Biochemist: The target is a Mycobacterium polynucleotide kinase PNKP phosphatase domain-containing protein, or possibly one domain of it.

Target sequence: MAHRESVVRADRIPAAIVDVDDTLVDARGRRIAQGIEFASRQYRAGRTIVVVTAREARLYRQTTRWLAMNLPVPFVGPFHRRNGDTRPFAVVKAEIYQLLSQRFDIRAAIDDNPDVLAAWRRLGIPEVEAVPARQPS

Starting minibinder: MELSNEEREEEFMEAVENFGDDPDGIAKLEAVMEEVSAQFWDDLLELLDGGDDEEVAELLDAYIEFMKATEAVYAKIEKMEEE

This is the structural model for those sequences.
């Protein structure tokens, strides 16, 4: 995927990208404290919270309702993959990053997926936080 | 019957204004939100492949305003249900 350099914009909004699955919510539907606390810290630091997920667009309503009920800060999103998009998570999220960079200055990100974390670091996001992978029970 | 992004925004805003007057209003509003969101997203991704940065930014701004409105709608629904 070609990386486009952002158009120079004087007023890009400082933001933090927050993943959903295994970052804000676990497989049992419970909130994950690290992700919730990250979003709260970034919001208090004056950054817009932008939710980016590998979930498909058909889950938009379900994802949005969960976020509204469980993420205790204002957010933009969720930005998701297209229905039927089977590309790797990091490819999809890098594409979403290119869209977002037209309006947002992405200063921080949190994710559990190592390939996504590597992509964020390569794209130059200065604060990248990993949520540890969970072991199957 | 393809709608422009401005027409999609108008349809959404009309549904938001009217959902409390219709016993099926919440379900209709949610269907409109789902349709609008999916179409905006498809248009954004197509523009990224071939559009210029200003067109992408303008459409992204419109999509963000739509999403802010959906957050406000869900907050209003939750408040109504608490009473």
């Amino acid at each position: 995927m070609a990386h486009r350099e952002s158009v120079v914009r004087a007023d890009r909004i400082p933001a933090a990208i927050v993943d959903v699955d295994d970052t804000l919510v676990d497989a049992r539907g419970r909130r994950i404290a690290q992700g919730i606390e990250f979003a709260s810290r970034q919001y208090r630091a004056g950054r817009t919270i932008v939710v980016v997920t590998a979930r498909e667009a058909r889950l938009y309503r379900q994802t949005t309702r969960w976020l509204a009920m469980n993420l205790p800060v204002p957010f933009v999103g969720p930005f998701h993959r297209r229905n039927g998009d089977t590309r790797p998570f990091a490819v999809v999220k890098a594409e979403i990053y290119q869209l977002l960079s037209q309006r947002f200055d992405i200063r921080a990100a949190i994710d559990d997926n190592p390939d996504v974390l590597a992509a964020w670091r390569r794209l130059g996001i200065p604060e990248v936080e990993a949520v540890p992978a969970r072991q199957p029970s | 019957m393809e709608l422009s992004n401005e027409e999609r925004e108008e349809e959404f805003m009309e549904a938001v204004e009217n959902f409390g007057d219709d016993p099926d209003g919440i379900a209709k509003l949610e269907a409109v939100m789902e349709e609008v969101s999916a179409q905006f997203w498809d248009d954004l991704l197509e523009l990224l492949d071939g559009g210029d940065d200003e067109e992408v930014a303008e459409l992204l701004d419109a999509y963000i305003e739509f999403m802010k409105a959906t957050e406000a709608v869900y907050a209003k629904i939750e408040k109504m249900e608490e009473e």

Structural biologist: Every structure and outcome here comes from computed predictions of the interface, not from measurement.

Biochemist: If Glu30Arg/Asp61Glu were made in the binder, would binding suffer?

Structural biologist: Yes, it is predicted to suffer. Originally, Glu30 on binder helix 2 forms a salt bridge with the target's Arg61, and Asp61 on helix 3 forms one with its Arg103. Arginine facing arginine could be repulsive, but the mutant's placement is too uncertain to read new contacts. The starting design remains the current lead.

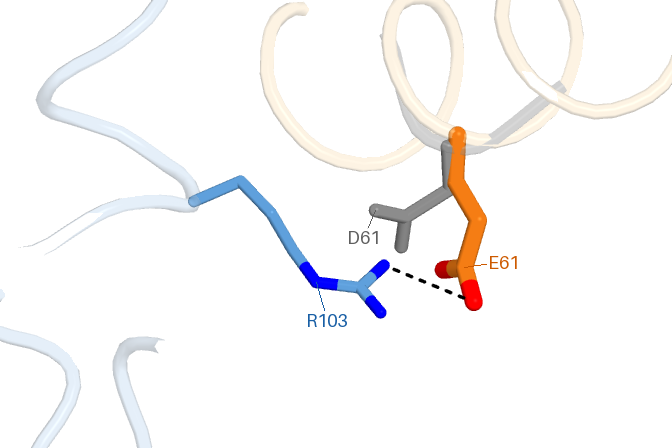
Asp61Glu beside target Arg103, with the old side chain gray, the new one orange and the target blue. Here and below, any dashes link polar atoms that lie close in one sampled model; the discussion ignores those that don't recur across predictions.

Biochemist: Would the Trp41Met/Met67Gln mutant lose grip on the target?

Structural biologist: No, its predicted grip tightens greatly. Trp41, on helix 2, lies against the target's Phe79, His80, Arg82, Ile96 and Leu99; the slimmer methionine keeps only His80 and Leu99. On helix 3, Met67 rests on target Gly77 and Phe79, whereas glutamine hydrogen-bonds to the backbone of Gly77 and Pro78. Binder Ser37 and Tyr63 also gain hydrogen bonds to target His80. An amide plausibly suits that exposed loop, though either mutation could drive the gain. This becomes the current lead.

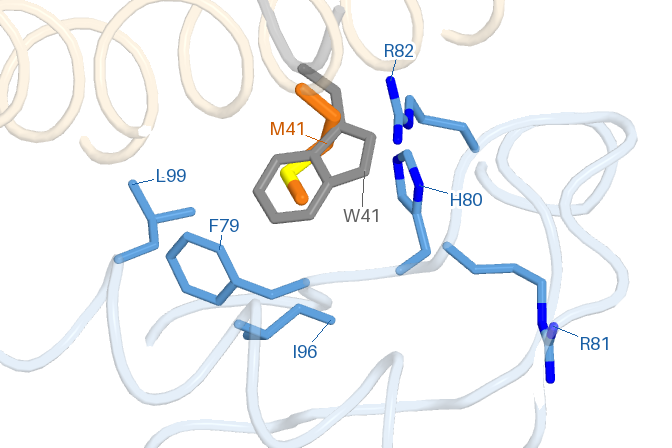
Trp41Met with target Phe79, His80, Arg82, Ile96 and Leu99.

Biochemist: With Glu30Gly/Tyr63Asp, is binding tightened or loosened?

Structural biologist: Loosened sharply, going by the prediction. Glycine all but abandons the target's Arg61. On helix 3, Tyr63 packs against target Phe79 and hydrogen-bonds to His80, while aspartate only grazes Phe79. Trading an aromatic ring for a short acid probably hurts, and glycine may weaken the helix. Neither is kept.

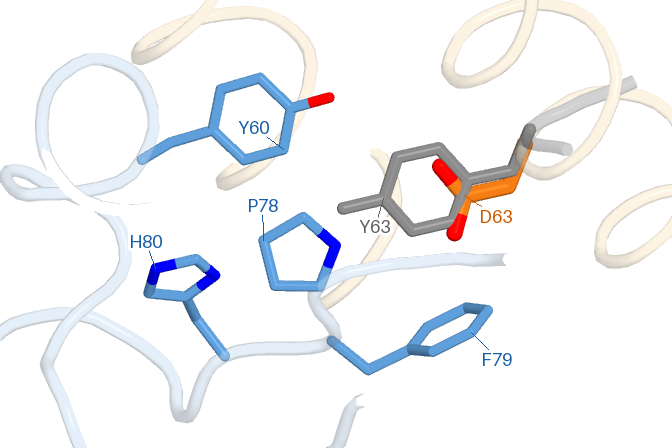
Tyr63Asp with target Tyr60, Pro78, Phe79 and His80.

Biochemist: Would binding suffer with Leu45Ile/Glu71Gln?

Structural biologist: No, it is predicted to improve. On helix 2, Ile45 keeps leucine's contacts with the target's Arg82 and Glu95 and adds Leu99. On helix 3, Glu71 simply leans on target Phe75, while glutamine also hydrogen-bonds to the backbone of Phe75 and Gly77. An amide can donate to backbone carbonyls as a carboxylate cannot, which may help, though isoleucine could contribute too. Both enter the current lead.

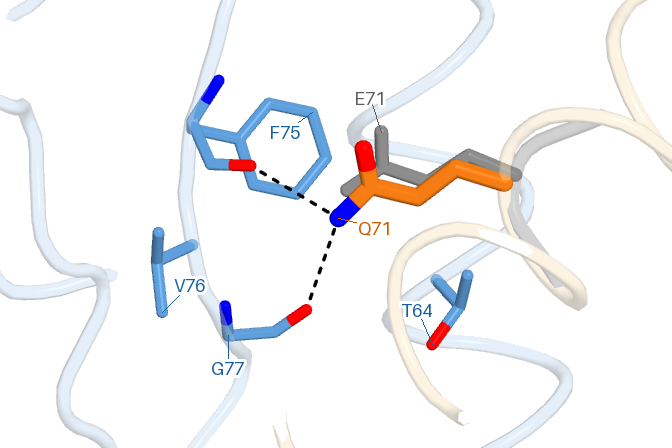
Glu71Gln with target Thr64, Phe75, Val76 and Gly77.

Biochemist: Would Glu34Met/Phe66Val lose grip?

Structural biologist: Yes, the modelled grip loosens. On helix 2, Glu34 touches the target's Arg58; methionine meets Arg61 instead, with no charge to complement either. On helix 3, Phe66 packs against target Tyr60, a contact valine fails to hold. The hydrogen bond from binder Thr70 to that tyrosine goes too. Lost charge or lost aromatic packing could explain it, and the current lead stands.

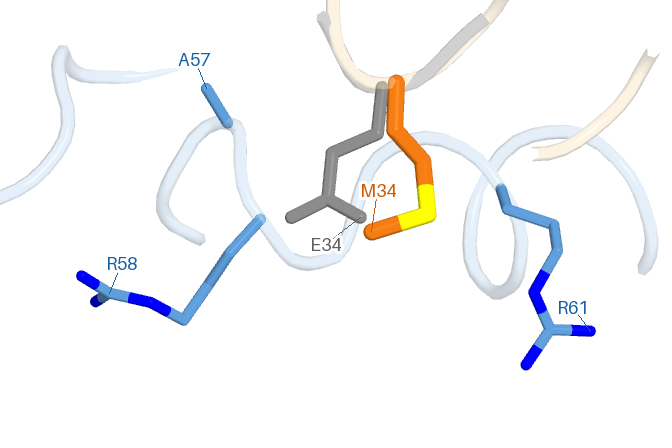
Glu34Met with target Ala57, Arg58 and Arg61.

Biochemist: Does Glu30Asp/Tyr63Arg tighten or loosen binding?

Structural biologist: It loosens it greatly in the prediction. Asp30 preserves the salt bridge to the target's Arg61. Arg63 still touches target Phe79 and adds a hydrogen bond to the Pro78 backbone, so the contacts alone don't explain the drop. A charged group may be a poor substitute for a ring beside Phe79, but that is inference. Both are dropped.

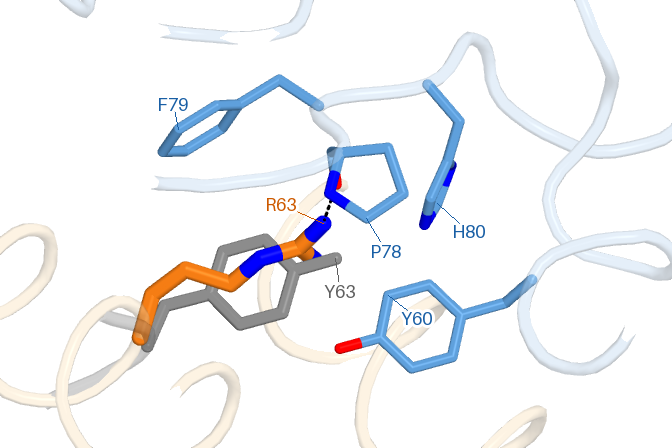
Tyr63Arg with target Tyr60, Pro78, Phe79 and His80.

Biochemist: If Ala31Glu/Thr70Ser were made, would binding suffer?

Structural biologist: No, the computed binding improves. Position 31, on helix 2, makes no lasting target contact either way. On helix 3, Ser70 touches and hydrogen-bonds to the target's Tyr60 just as threonine does. What changes is binder Met33, which settles against target Tyr60 and Arg61. Removing a methyl might let the helices sit closer, but the cause is unclear. This mutant is now the current lead.

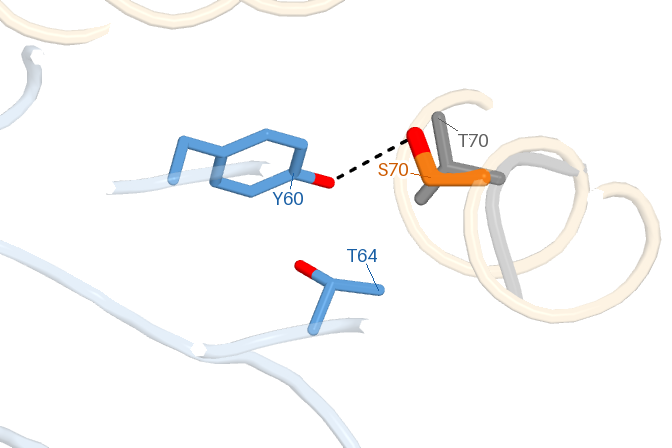
Thr70Ser with target Tyr60 and Thr64.

Biochemist: Would Glu7Gln/Glu78His lose its grip?

Structural biologist: No, the predicted grip stays about the same. Position 7, on helix 1, has no stable target contact, and position 78, on helix 3, only brushes the target's Met69 with either side chain. These peripheral charges seem to matter little, and the current lead is unchanged.

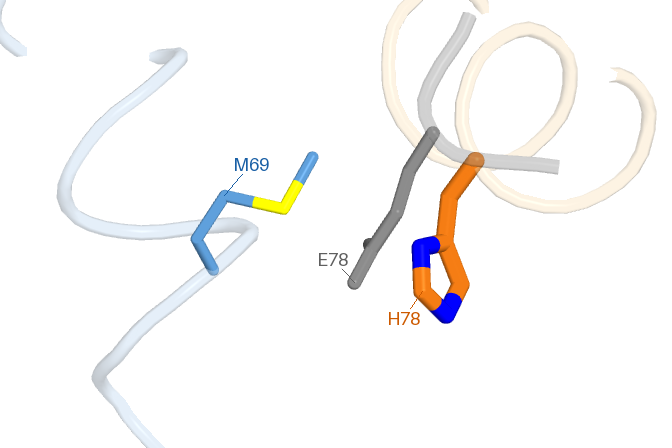
Glu78His with target Met69.

Biochemist: With Leu48Tyr/Ala75Lys, is binding tightened or loosened?

Structural biologist: Seemingly neither, as modelled. On helix 2, Tyr48 keeps leucine's packing against the target's Gln98 and Leu99 and reaches Arg4 too. Position 75, on helix 3, makes no persistent contact before or after. Binder Gln71 loses its hydrogen bond to target Gly77, perhaps offsetting any gain. The larger ring appears tolerated, but neither mutation is adopted.

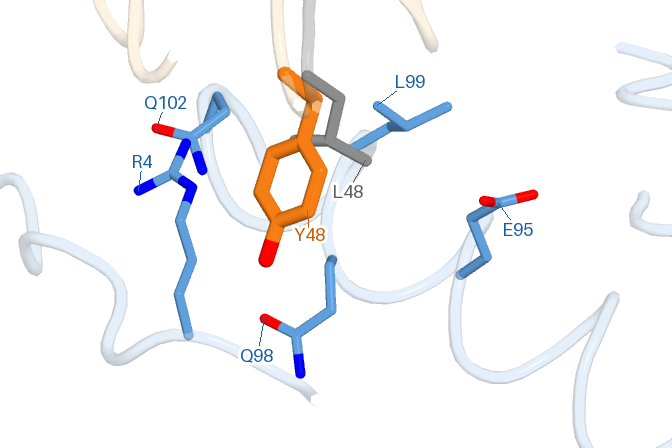
Leu48Tyr with target Arg4, Gln98, Leu99 and Gln102.

Biochemist: Would binding suffer with Glu30Ser/Ala75Lys?

Structural biologist: Yes, it is expected to suffer. Ser30 still touches the target's Arg61 and hydrogen-bonds to it, but lacks glutamate's charge, and binder Met33 slips off that arginine. Lys75 now touches target Ala68. Since Ala75Lys appears harmless alongside Leu48Tyr, serine is the likelier cause, though it is not isolated. The current lead stays.

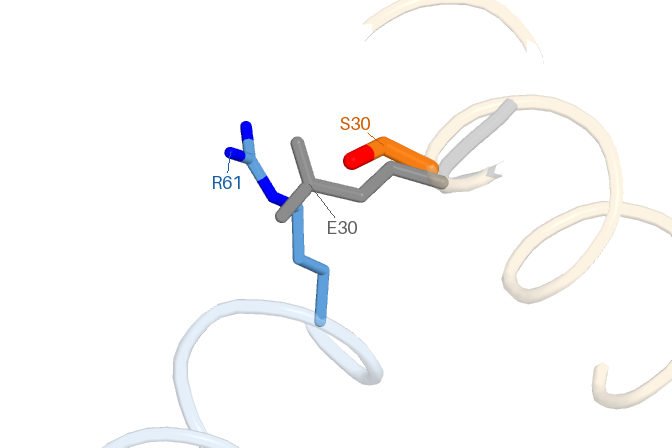
Glu30Ser with target Arg61.

Biochemist: Would the Ala38Leu/Leu44Phe mutant lose grip?

Structural biologist: Yes, its predicted grip loosens substantially. Both sit on helix 2. Ala38 skims the target's Ala57 and Asn83, while leucine presses against Ala57. Phe44 adds target Phe79 to leucine's contact with Leu99. However, binder Met33 loses target Arg61, and binder Ile45 loses target Glu95. The added bulk may shift the helix out of position. Neither is carried forward.

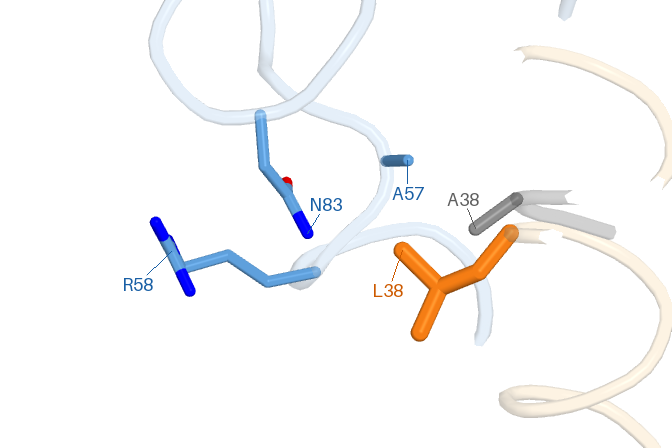
Ala38Leu with target Ala57, Arg58 and Asn83.

Biochemist: Is binding tightened or loosened by Glu30Ser/Ala57Leu?

Structural biologist: Loosened, by the look of the prediction. Ser30 touches the target's Arg61, again without a complementary charge. On helix 3, Ala57 hardly reaches target Gln102 and Arg103, while leucine packs against both. Yet binder Asp53 loses target Gln102, and binder Leu60 loses target Leu100, so leucine may displace its neighbors. The current lead holds.

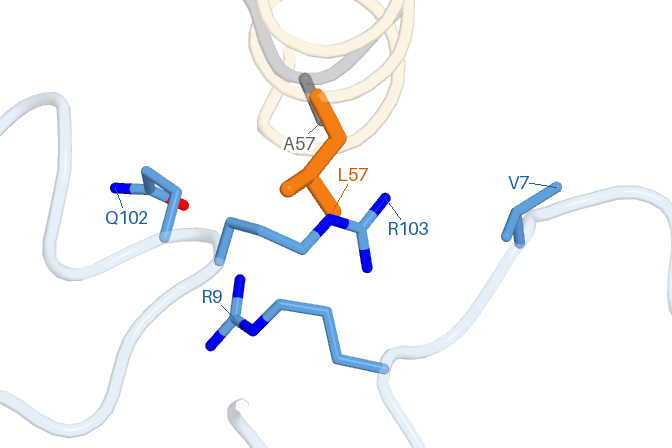
Ala57Leu with target Val7, Arg9, Gln102 and Arg103.

Biochemist: If Glu34Tyr/Leu48Ile were made, would binding suffer?

Structural biologist: Yes, the prediction is weaker binding. In the current lead, Glu34 forms a salt bridge with the target's Arg61. Tyrosine spreads across target Ala57, Arg58 and Arg61 and hydrogen-bonds to Asn83, but gives up the charge. Ile48 keeps leucine's contacts with target Gln98 and Leu99. As with Glu34Met, losing the acid is a plausible cause. Both are set aside.

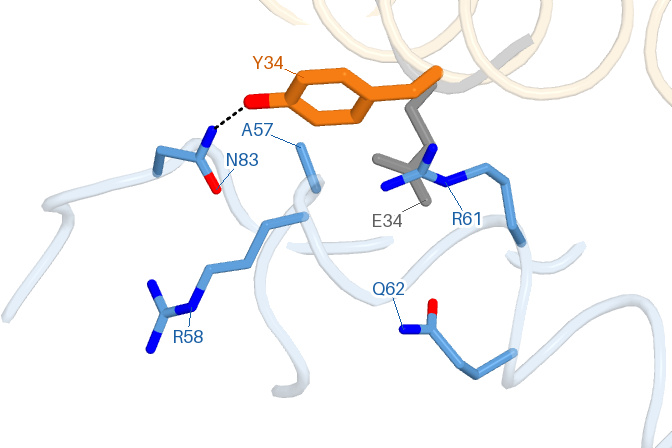
Glu34Tyr with target Ala57, Arg58, Arg61 and Asn83.

Biochemist: Would Glu30Pro/Tyr63Phe lose grip?

Structural biologist: Yes, the computed grip loosens. Pro30 still meets the target's Arg61, and Phe63 still meets its Phe79. But binder Met33 leaves target Tyr60 and Arg61, and binder Gln67 loses its hydrogen bond to target Pro78. Proline may distort helix 2, although the missing tyrosine hydroxyl could also count. The current lead is retained.

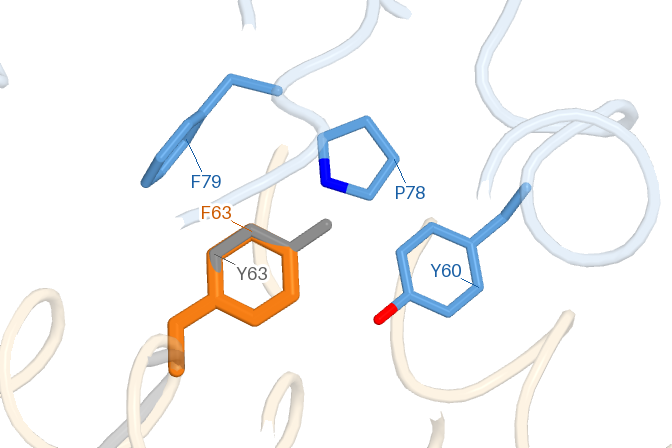
Tyr63Phe with target Tyr60, Pro78 and Phe79.

Biochemist: With Asp42Gly/Ile64Asp, is binding tightened or loosened?

Structural biologist: Markedly loosened, as predicted here. Position 42, on helix 2, only grazes the target's Arg82 either way. On helix 3, Ile64 nestles against target Val76 and Phe104, whereas aspartate loses Phe104 and merely brushes Phe75 and Val76. A charge on this hydrophobic patch is the likelier problem, though glycine may also destabilize its helix. Neither is kept.

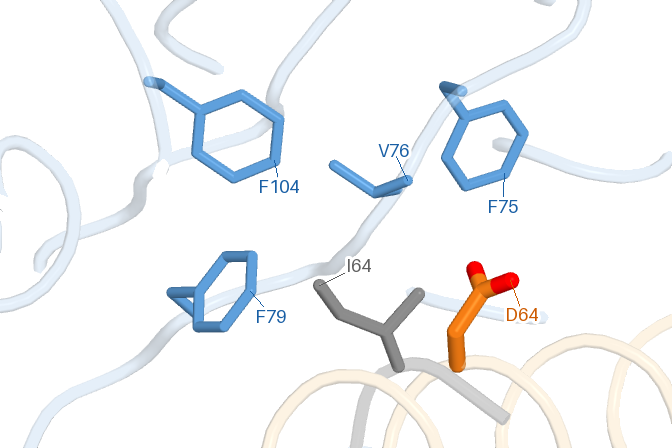
Ile64Asp with target Phe75, Val76, Phe79 and Phe104.

Biochemist: Would binding suffer with Ser37Glu/Ala57Ile?

Structural biologist: Yes, the modelled binding suffers. On helix 2, Glu37 rests against the target's Tyr60, as serine does. Ile57 packs against target Gln102, but binder Asp53 and Leu60 lose target Gln102 and Leu100, respectively. That echoes Ala57Leu and suggests there is little room at binder position 57. The current lead stands.

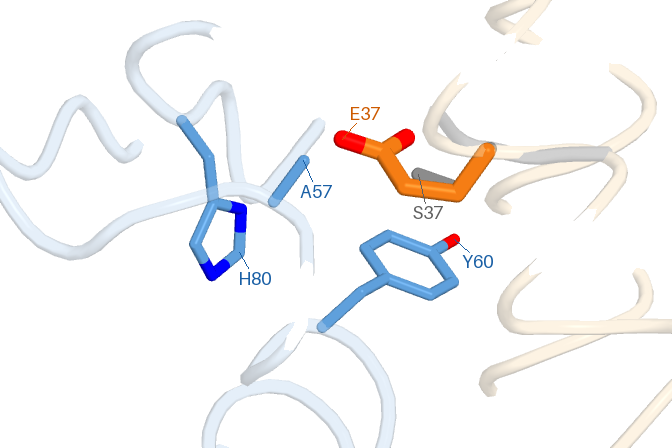
Ser37Glu with target Ala57, Tyr60 and His80.

Biochemist: Would Ile45Gly/Tyr74Ile lose grip?

Structural biologist: Yes, its grip is expected to loosen. Glycine gives up isoleucine's packing against the target's Arg82 and Glu95, retaining only a trace of the Arg82 contact. On helix 3, Ile74 touches target Thr64 and Arg65, as tyrosine does. Binder Glu78 gains a salt bridge to target Arg65, apparently too little to offset the lost bulk. Both are dropped.

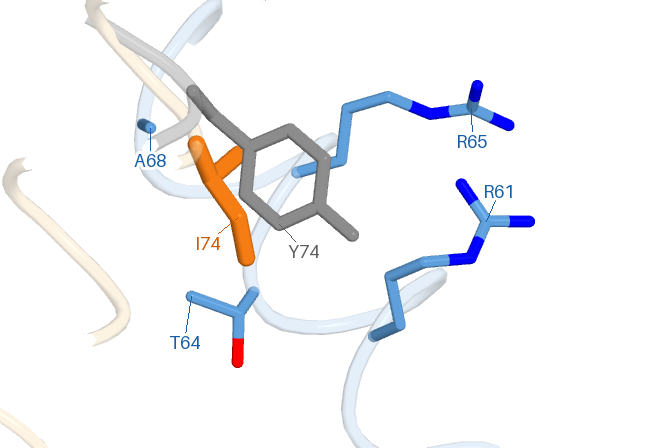
Tyr74Ile with target Arg61, Thr64, Arg65 and Ala68.

Biochemist: Does Val56Ile/Phe66Trp tighten or loosen binding?

Structural biologist: It loosens it, according to the prediction. On helix 3, Ile56 adds the target's Leu99 to valine's contact with Gln102. Trp66 packs against target Tyr60 like phenylalanine, but binder Ser70 stops packing there. The bigger ring may crowd that site, though the contacts give no firm explanation. The current lead is unchanged.

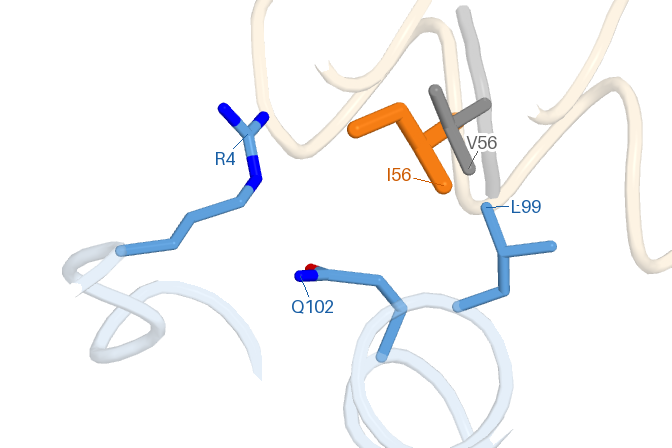
Val56Ile with target Arg4, Leu99 and Gln102.

Biochemist: Which design comes out best overall?

Structural biologist: The one carrying Ala31Glu/Trp41Met/Leu45Ile/Met67Gln/Thr70Ser/Glu71Gln. It is predicted to bind far better than the start, with a confidently modelled interface.

Final sequence: MELSNEEREEEFMEAVENFGDDPDGIAKLEEVMEEVSAQFMDDLIELLDGGDDEEVAELLDAYIEFQKASQAVYAKIEKMEEE

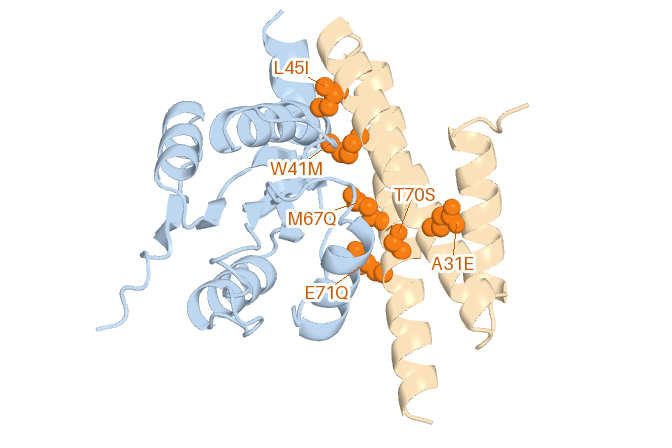
The final complex, with the target pale blue, the binder pale orange and side chains that differ from the start as orange spheres.

Biochemist: What does this target want from a binder?

Structural biologist: The predictions favor hydrophobic packing flanked by matched polar groups on helices 2 and 3, though paired mutations leave individual contributions uncertain.

For packing, they favor binder Leu44, Ile45 and Leu48 along the target's Glu95 to Leu99 stretch, binder Leu60 and aromatic Tyr63 against its Phe79, and binder Ile64 against its Val76 and Phe104. The target's Tyr60 takes binder Met33, Phe66 and a small hydroxyl-bearing residue at 70. Methionine at binder position 41 accompanies a large gain, despite having no steady contact in the final model.

For polar contacts, they favor glutamines at binder positions 67 and 71, hydrogen-bonding to the target's Phe75 to Pro78 loop backbone. They also favor binder Glu30 and Glu34 near the target's Arg61, and binder Asp61 opposite its Arg103.

They disfavor charges at binder positions 63 and 64, glycine or proline within helix 2, and extra bulk at 38, 44 or 57. In these models, added contacts do not reliably help, especially when neighboring residues lose theirs.